Researcher: What surface of the target does this nanobody cover?

Modeller: It covers a largely helical face of a RelE/ParE family toxin, from a type II toxin-antitoxin system of Pseudomonadota, along with nearby loops. Every structure and binding outcome here is a computational prediction, not a measurement.

Researcher: The target sequence is: MLYNQAMKGITPIHWIGSAKEELLDFPRDAIKSAGYQLHRLQTGNEPMDWKLLNNLGKGITGVFEIRIWEDKSTFRIAAVTKTTDVVTVLHCWHKKTQKIAKHNIDMIVTRYKEAKDN

The starting nanobody is: QVQLQESGGGLVQPGGSLRLSCAASGSIDDIWYMGWYRQPPGKQREWVATISSIGGTNYADSVKGRFAISRDNAKNTVYLQMNDLKPEDTAVYYCNAYLVDRNSWGQGTQVTVSS

This is the structural model for those sequences.
Amino acid sequence: MLYNQAMKGITPIHWIGSAKEELLDFPRDAIKSAGYQLHRLQTGNEPMDWKLLNNLGKGITGVFEIRIWEDKSTFRIAAVTKTTDVVTVLHCWHKKTQKIAKHNIDMIVTRYKEAKDN
Amino acid sequence: QVQLQESGGGLVQPGGSLRLSCAASGSIDDIWYMGWYRQPPGKQREWVATISSIGGTNYADSVKGRFAISRDNAKNTVYLQMNDLKPEDTAVYYCNAYLVDRNSWGQGTQVTVSS
């Protein structure tokens, strides 16, 4: 977990399920880029390239994807922030088509609900 | 497996300038990003500035416009140019390299801003 101990100016990251392992499965340069974009969230800034995810089902709001480009491939990180308390990372995947595949949507929804139960 | 060595701290009057340096060695290809943190007397360590492997920079609000982080890839060195220094900038400044499973820290360099 990239959860830092209490440091001023840094919001902790909460990884849901196997989300951290999924990010670490990216190619090395994509991991570095993803890590830096998450750090921007931790410091109260927006990632350089992101988009809100709509149509995830009733009661699911504020989920966005961070978009990472590496070697003409694209990688995605689904995250939610509830204010400045925590950066919650739900799912990381290699995007292979224009539309997000159903299994990735299902994973995001499942982990969103898991995060709310905490 | 990443070693960080800070330098450039010292005593300076308010309004003055200092440049801190952080030389990185060892497994530097494993570094995600580097940055500077500081620990004021009697307070917890706080984030100051960060630079990505491709040169993107980010700053704490308290130092924006006064501090500038930069890097020299040939020397594996990150710099923090500190201008318009204020007494509240007094702290031990730590270089940090963020890796996949841990942070690597330097030993710290003291910056004292006093009239």

How do they meet?

Modeller: Numbering each chain sequentially, binder W32 and Y33 in CDR1 and T50 and S52 in CDR2 lie along the target helix carrying G35, Y36 and H39. CDR3 reaches target L24, while the framework meets the target's M7 to I10 loop.

Researcher: Claim: the Y33T variant is a better binder than the starting design. Agree or disagree?

Modeller: Disagree; it is predicted to bind worse. Binder Y33 rests against target G35, Y36 and H39 and hydrogen-bonds to H39. With threonine, no reliable binding arrangement emerges, suggesting that a hydroxyl without the ring's reach is insufficient.

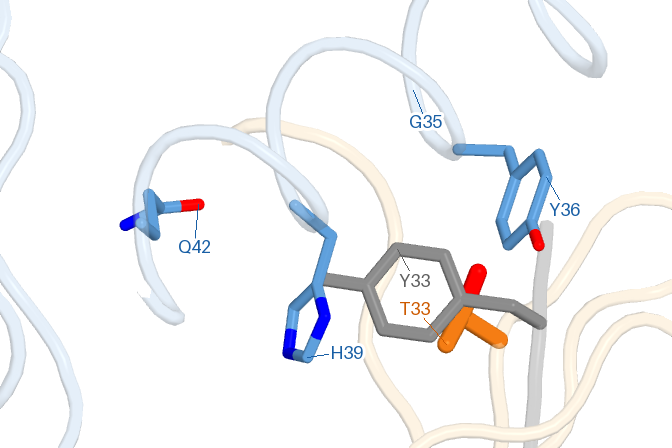
Y33T is shown near target G35, Y36, H39 and Q42, with the old side chain gray, the new one orange and target residues blue. Only one of the repeated predictions is pictured each time, with dashes for its possible hydrogen bonds; the discussion ignores those that don't recur across predictions.

Researcher: Explain what D101L does to binding.

Modeller: It greatly impairs predicted binding. Binder D101, in CDR3, has no persistent target contact in this design, yet leucine leaves the nanobody's placement uncertain. The contacts do not explain the loss.

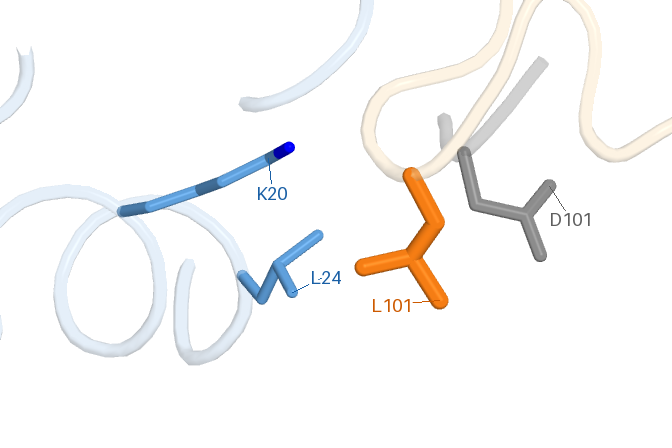
D101L is shown with target K20 and L24.

Researcher: What does N58R+Y98F do to affinity for the target?

Modeller: It sharply reduces predicted affinity. Binder N58 in CDR2 hydrogen-bonds to target T43 and N45, while binder Y98 in CDR3 only grazes target L2 and N4. The variant has no dependable placement, and neither substitution can be blamed alone.

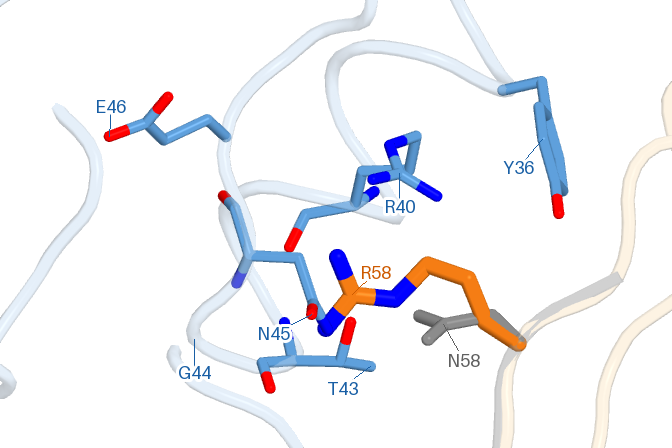
N58R is overlaid on the earlier pose near target R40, T43 and N45.

Researcher: Does S52K strengthen or weaken the complex?

Modeller: It weakens the modelled complex severely. Binder S52 sits against target Y36, and with lysine the docking becomes uncertain. A long, charged side chain may be hard to accommodate beside that ring.

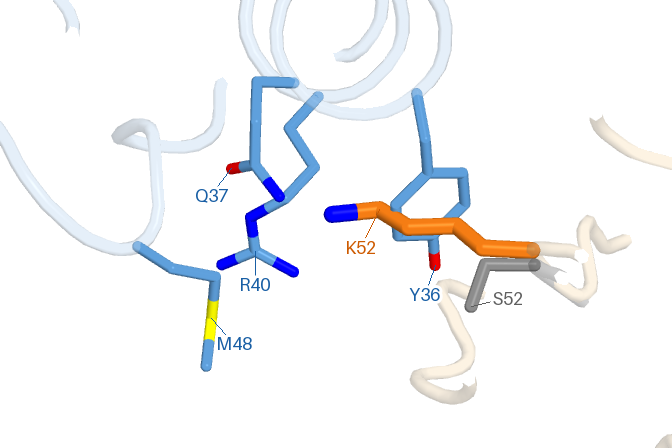
S52K is overlaid on the earlier pose near target Y36, Q37, R40 and M48.

Researcher: Claim: S52I binds better than the best design so far. Agree or disagree?

Modeller: Disagree; it is predicted to bind far worse. Isoleucine might seem a natural partner for target Y36, but no convincing arrangement replaces serine's contact. Since both charged and hydrophobic replacements fail, bulk is a plausible problem.

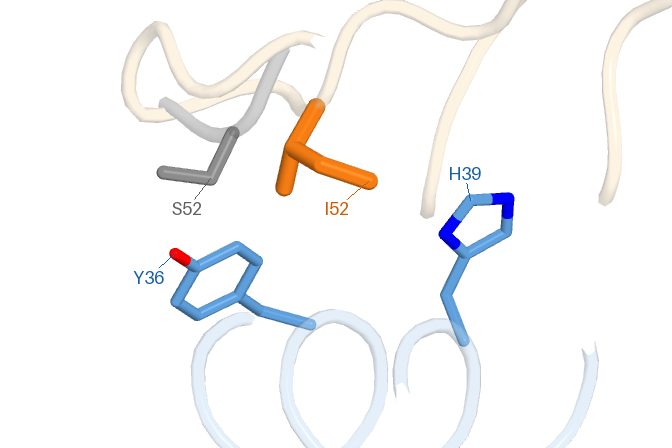
S52I is shown with target Y36 and H39.

Researcher: Explain what Y98R does to binding.

Modeller: It enhances predicted binding and is carried forward. Binder Y98 only brushes target L2 and N4, and arginine finds no lasting partner. Binder W32 also loses its contact with target L24, so the contacts leave this gain unexplained.

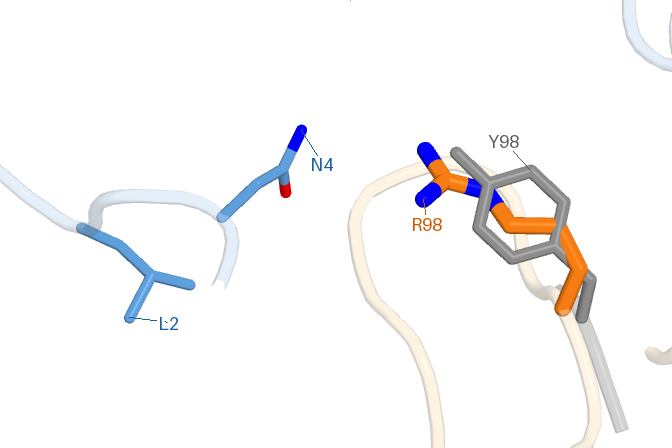
Y98R is shown with target L2 and N4.

Researcher: With Y98R in place, what does T50L do to affinity?

Modeller: It greatly reduces computed affinity. Binder T50 nestles against target Y36 and H39 and hydrogen-bonds to H39. Leucine is larger and lacks the hydroxyl, either of which could explain why the variant cannot be placed reliably.

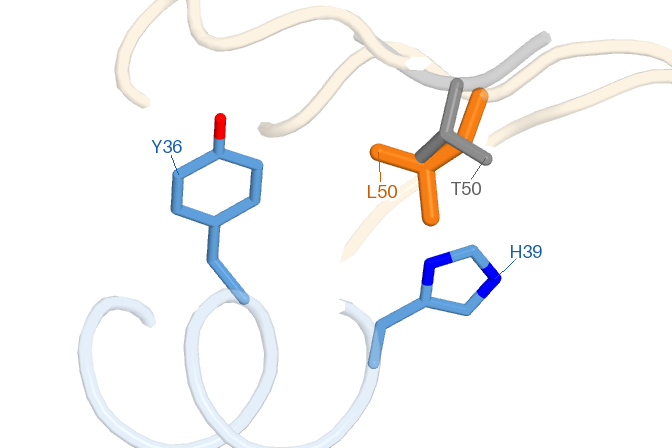
T50L is shown with target Y36 and H39.

Researcher: Does S53R strengthen or weaken the complex?

Modeller: It weakens the predicted complex drastically. Binder S53 in CDR2 has no stable target contact to lose, yet arginine leaves the docking unresolved. Repulsion from nearby target K32 is conceivable, but the contacts establish no cause.

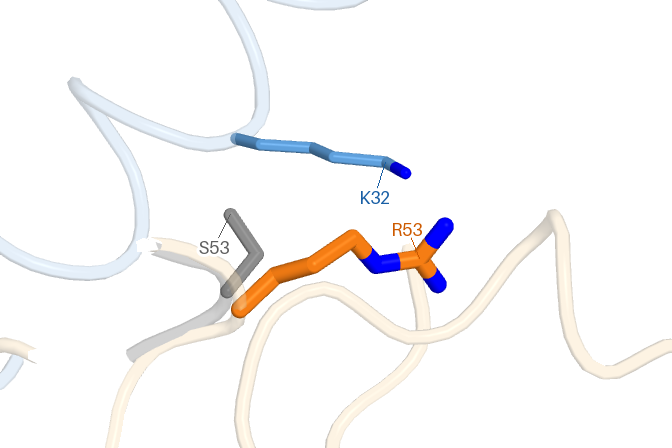
S53R is overlaid on the earlier pose near target K32.

Researcher: Claim: Y33N+T50L binds better than the best design so far. Agree or disagree?

Modeller: Disagree; it is expected to bind far worse. Both original residues touch target Y36 and hydrogen-bond to H39, and the variant has no trustworthy arrangement. T50L alone already causes a large loss, so this round says little about Y33N.

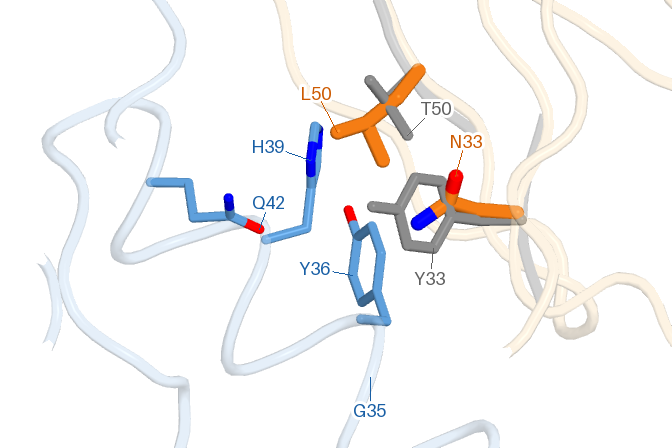
Y33N+T50L is overlaid on the earlier pose near target G35, Y36, H39 and Q42.

Researcher: Explain what Y33E does to binding.

Modeller: It severely impairs modelled binding. Tyrosine's fit against target G35, Y36 and H39 gives way to an uncertain placement. As with threonine, a polar group apparently cannot replace a broad ring covering the helix where glycine leaves room.

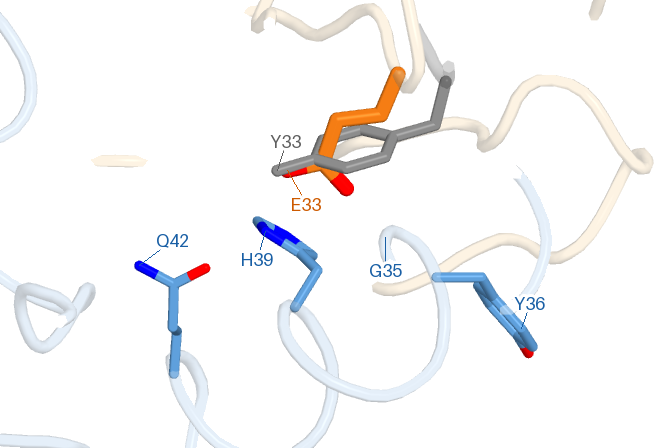
Y33E is shown with target G35, Y36, H39 and Q42.

Researcher: What does D101Y do to affinity?

Modeller: It reduces predicted affinity. In the best design so far, binder D101 now forms a salt bridge with target K20, which tyrosine trades for contact with target L24. Leucine also fares badly here, so aspartate's charge or its influence on loop shape may matter.

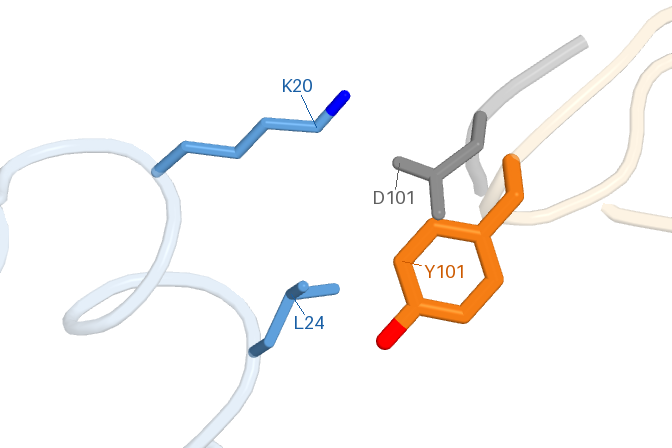
D101Y is shown with target K20 and L24.

Researcher: Does D29Q strengthen or weaken the complex?

Modeller: It does neither appreciably in the prediction, so binder D29 stays. This CDR1 position keeps its backbone hydrogen bond to target K32, and glutamine adds contact with target R28. A bond made through the backbone probably depends little on the side chain.

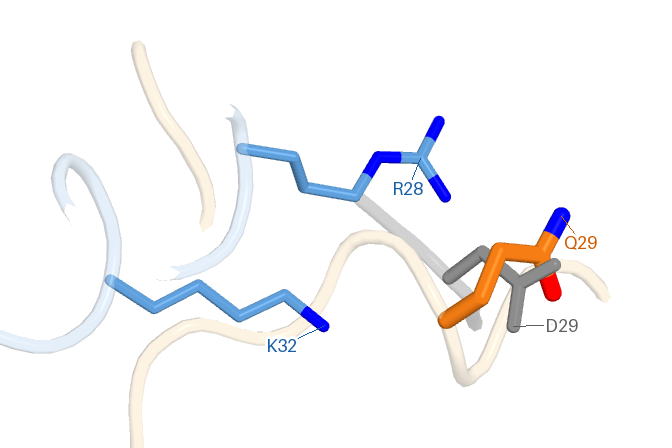
D29Q is shown with target R28 and K32.

Researcher: Claim: S52Q+S53D binds better than the best design so far. Agree or disagree?

Modeller: Disagree; it is predicted to bind worse. Binder Q52 still touches target Y36, and binder D53, like serine, has no steady partner. Elsewhere, binder D101 loses its salt bridge to target K20. That may contribute, though neither substitution can be singled out.

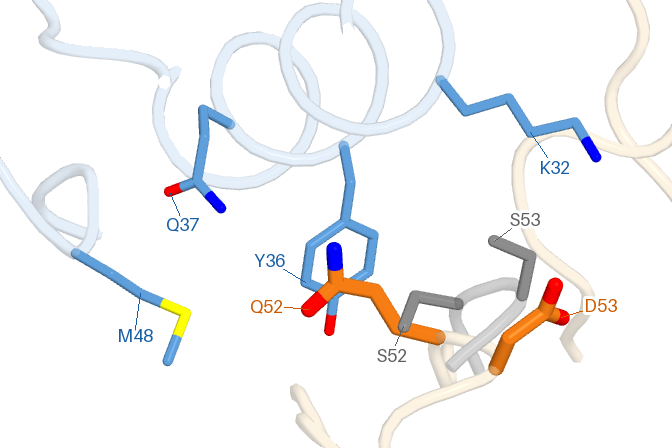
S52Q+S53D is shown with target K32, Y36, Q37 and M48.

Researcher: Explain what N103I does to binding.

Modeller: It impairs computed binding. Binder N103 in CDR3 skims target M7, whereas isoleucine settles against target Y3. The contacts give no clear reason for the loss; a new hydrophobic contact need not be a benefit.

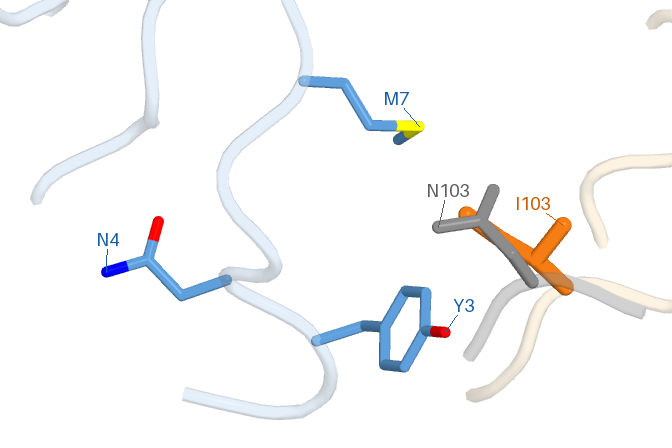
N103I is shown with target Y3, N4 and M7.

Researcher: What does N58V do to affinity?

Modeller: It raises predicted affinity and is kept alongside Y98R. Binder N58's hydrogen bonds to target T43 and N45 give way to valine lying against target R40 and N45, and binder T57 gains a backbone hydrogen bond to target Y36. Compact packing may be worth more here than polar bonds that compete with water.

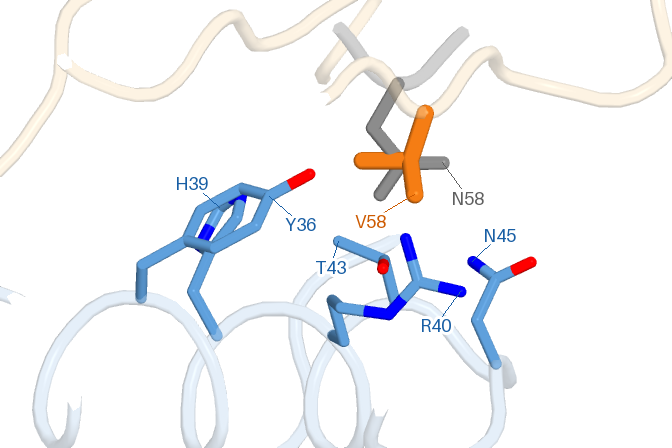
N58V is shown with target Y36, H39, R40, T43 and N45.

Researcher: Does D30S+I31Q strengthen or weaken the complex?

Modeller: It greatly weakens the modelled complex. In CDR1, binder D30 forms a salt bridge with target R28, while binder I31 hardly reaches target K32. The variant's docking is uncertain. Losing the charge pair or disturbing the loop could be responsible, and this round cannot separate them.

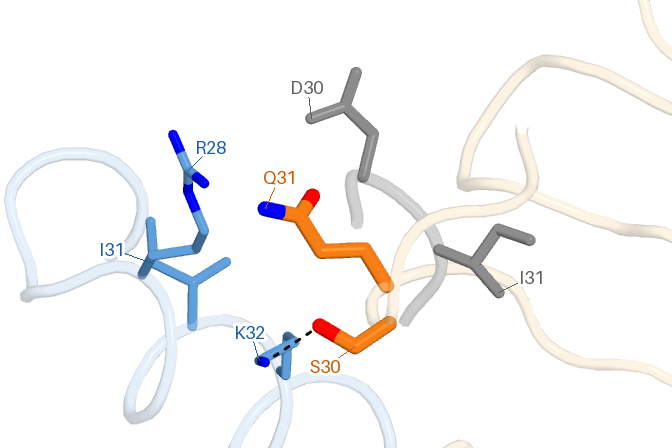
D30S+I31Q is shown with target R28, I31 and K32.

Researcher: Claim: D29Y binds better than the best design so far. Agree or disagree?

Modeller: Disagree; predicted binding is about equal, and binder D29 stays. The backbone hydrogen bond to target K32 persists, joined by one to target R28. Again, this position seems to work mainly through its backbone.

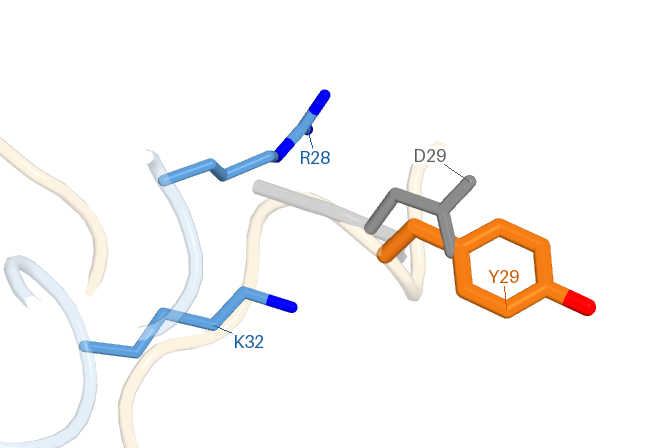
D29Y is shown with target R28 and K32.

Researcher: Explain what T50L does to binding now that N58V is present.

Modeller: It again impairs predicted binding severely. Threonine's contact with target Y36 and hydrogen bond to H39 give way to no settled arrangement. The preference for a small polar side chain apparently survives the change elsewhere in CDR2.

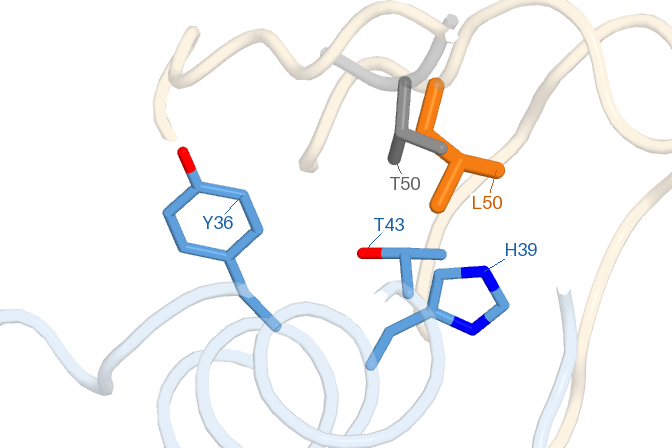
T50L is shown with target Y36, H39 and T43.

Researcher: What does G56D+N103Y do to affinity?

Modeller: It raises predicted affinity, and both substitutions are kept. In CDR2, binder G56 makes a backbone hydrogen bond to target Y36, whereas aspartate lies against target Y36 and M48. Binder Y103 rests on target M7, which asparagine only grazes, and binder W32 regains contact with target L24. Aromatic rings often pair well with methionine, but either substitution, or both, could supply the gain.

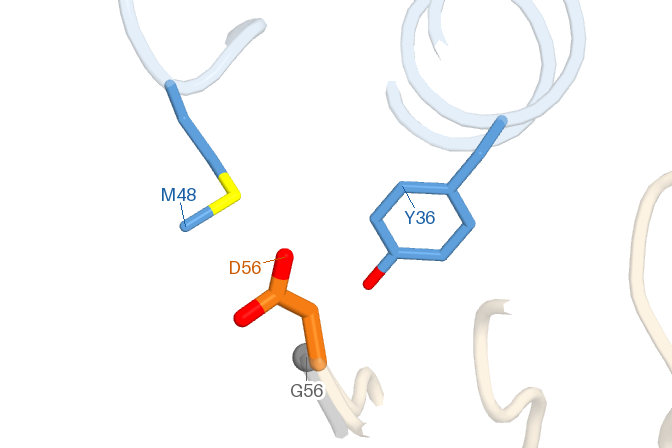
G56D is shown with target Y36 and M48.

Researcher: Which design is best overall?

Modeller: It is G56D+N58V+Y98R+N103Y, predicted to bind far better than the start, with a confidently modelled interface. Its sequence is: QVQLQESGGGLVQPGGSLRLSCAASGSIDDIWYMGWYRQPPGKQREWVATISSIGDTVYADSVKGRFAISRDNAKNTVYLQMNDLKPEDTAVYYCNARLVDRYSWGQGTQVTVSS

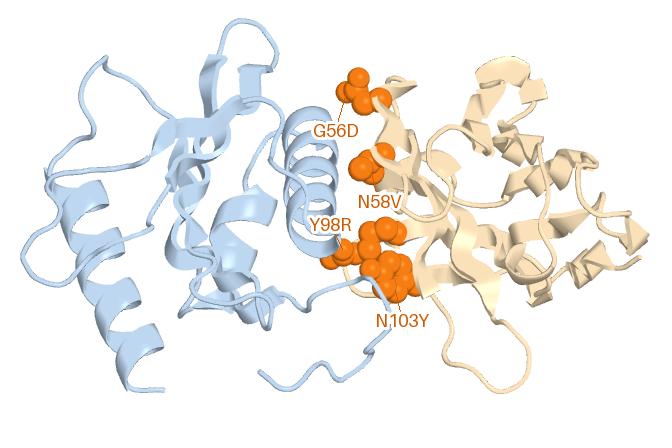
The final complex is shown with the target pale blue, the binder pale orange and the side chains that differ from the start as orange spheres.

Researcher: What does this target want from a binder?

Modeller: The predictions favor aromatic cover of its helical face by binder W32 and Y33, with small, hydroxyl-bearing T50 and S52 beside target Y36. Binder Y33 and T50 also supply hydrogen bonds to target H39. Binder framework residues Y37, Q44 to W47 and W105 meet the target's A6 to I10 loop, and binder V100 touches target L24, although these positions, like W32, are untested.

Around that core, they favor compact, hydrophobic valine at binder position 58, aspartate at 56 together with tyrosine at 103, and, for unclear reasons, arginine at 98. Binder D101 is worth retaining, as is the D30 and I31 pair, even though neither aspartate's salt bridge appears in the final interface. Binder position 29 tolerates glutamine or tyrosine without benefit.

On the binder, the predictions argue against removing the ring at 33, enlarging 50 or 52, putting arginine at 53 or isoleucine at 103, and exchanging the charge at 101 for a bulky uncharged side chain.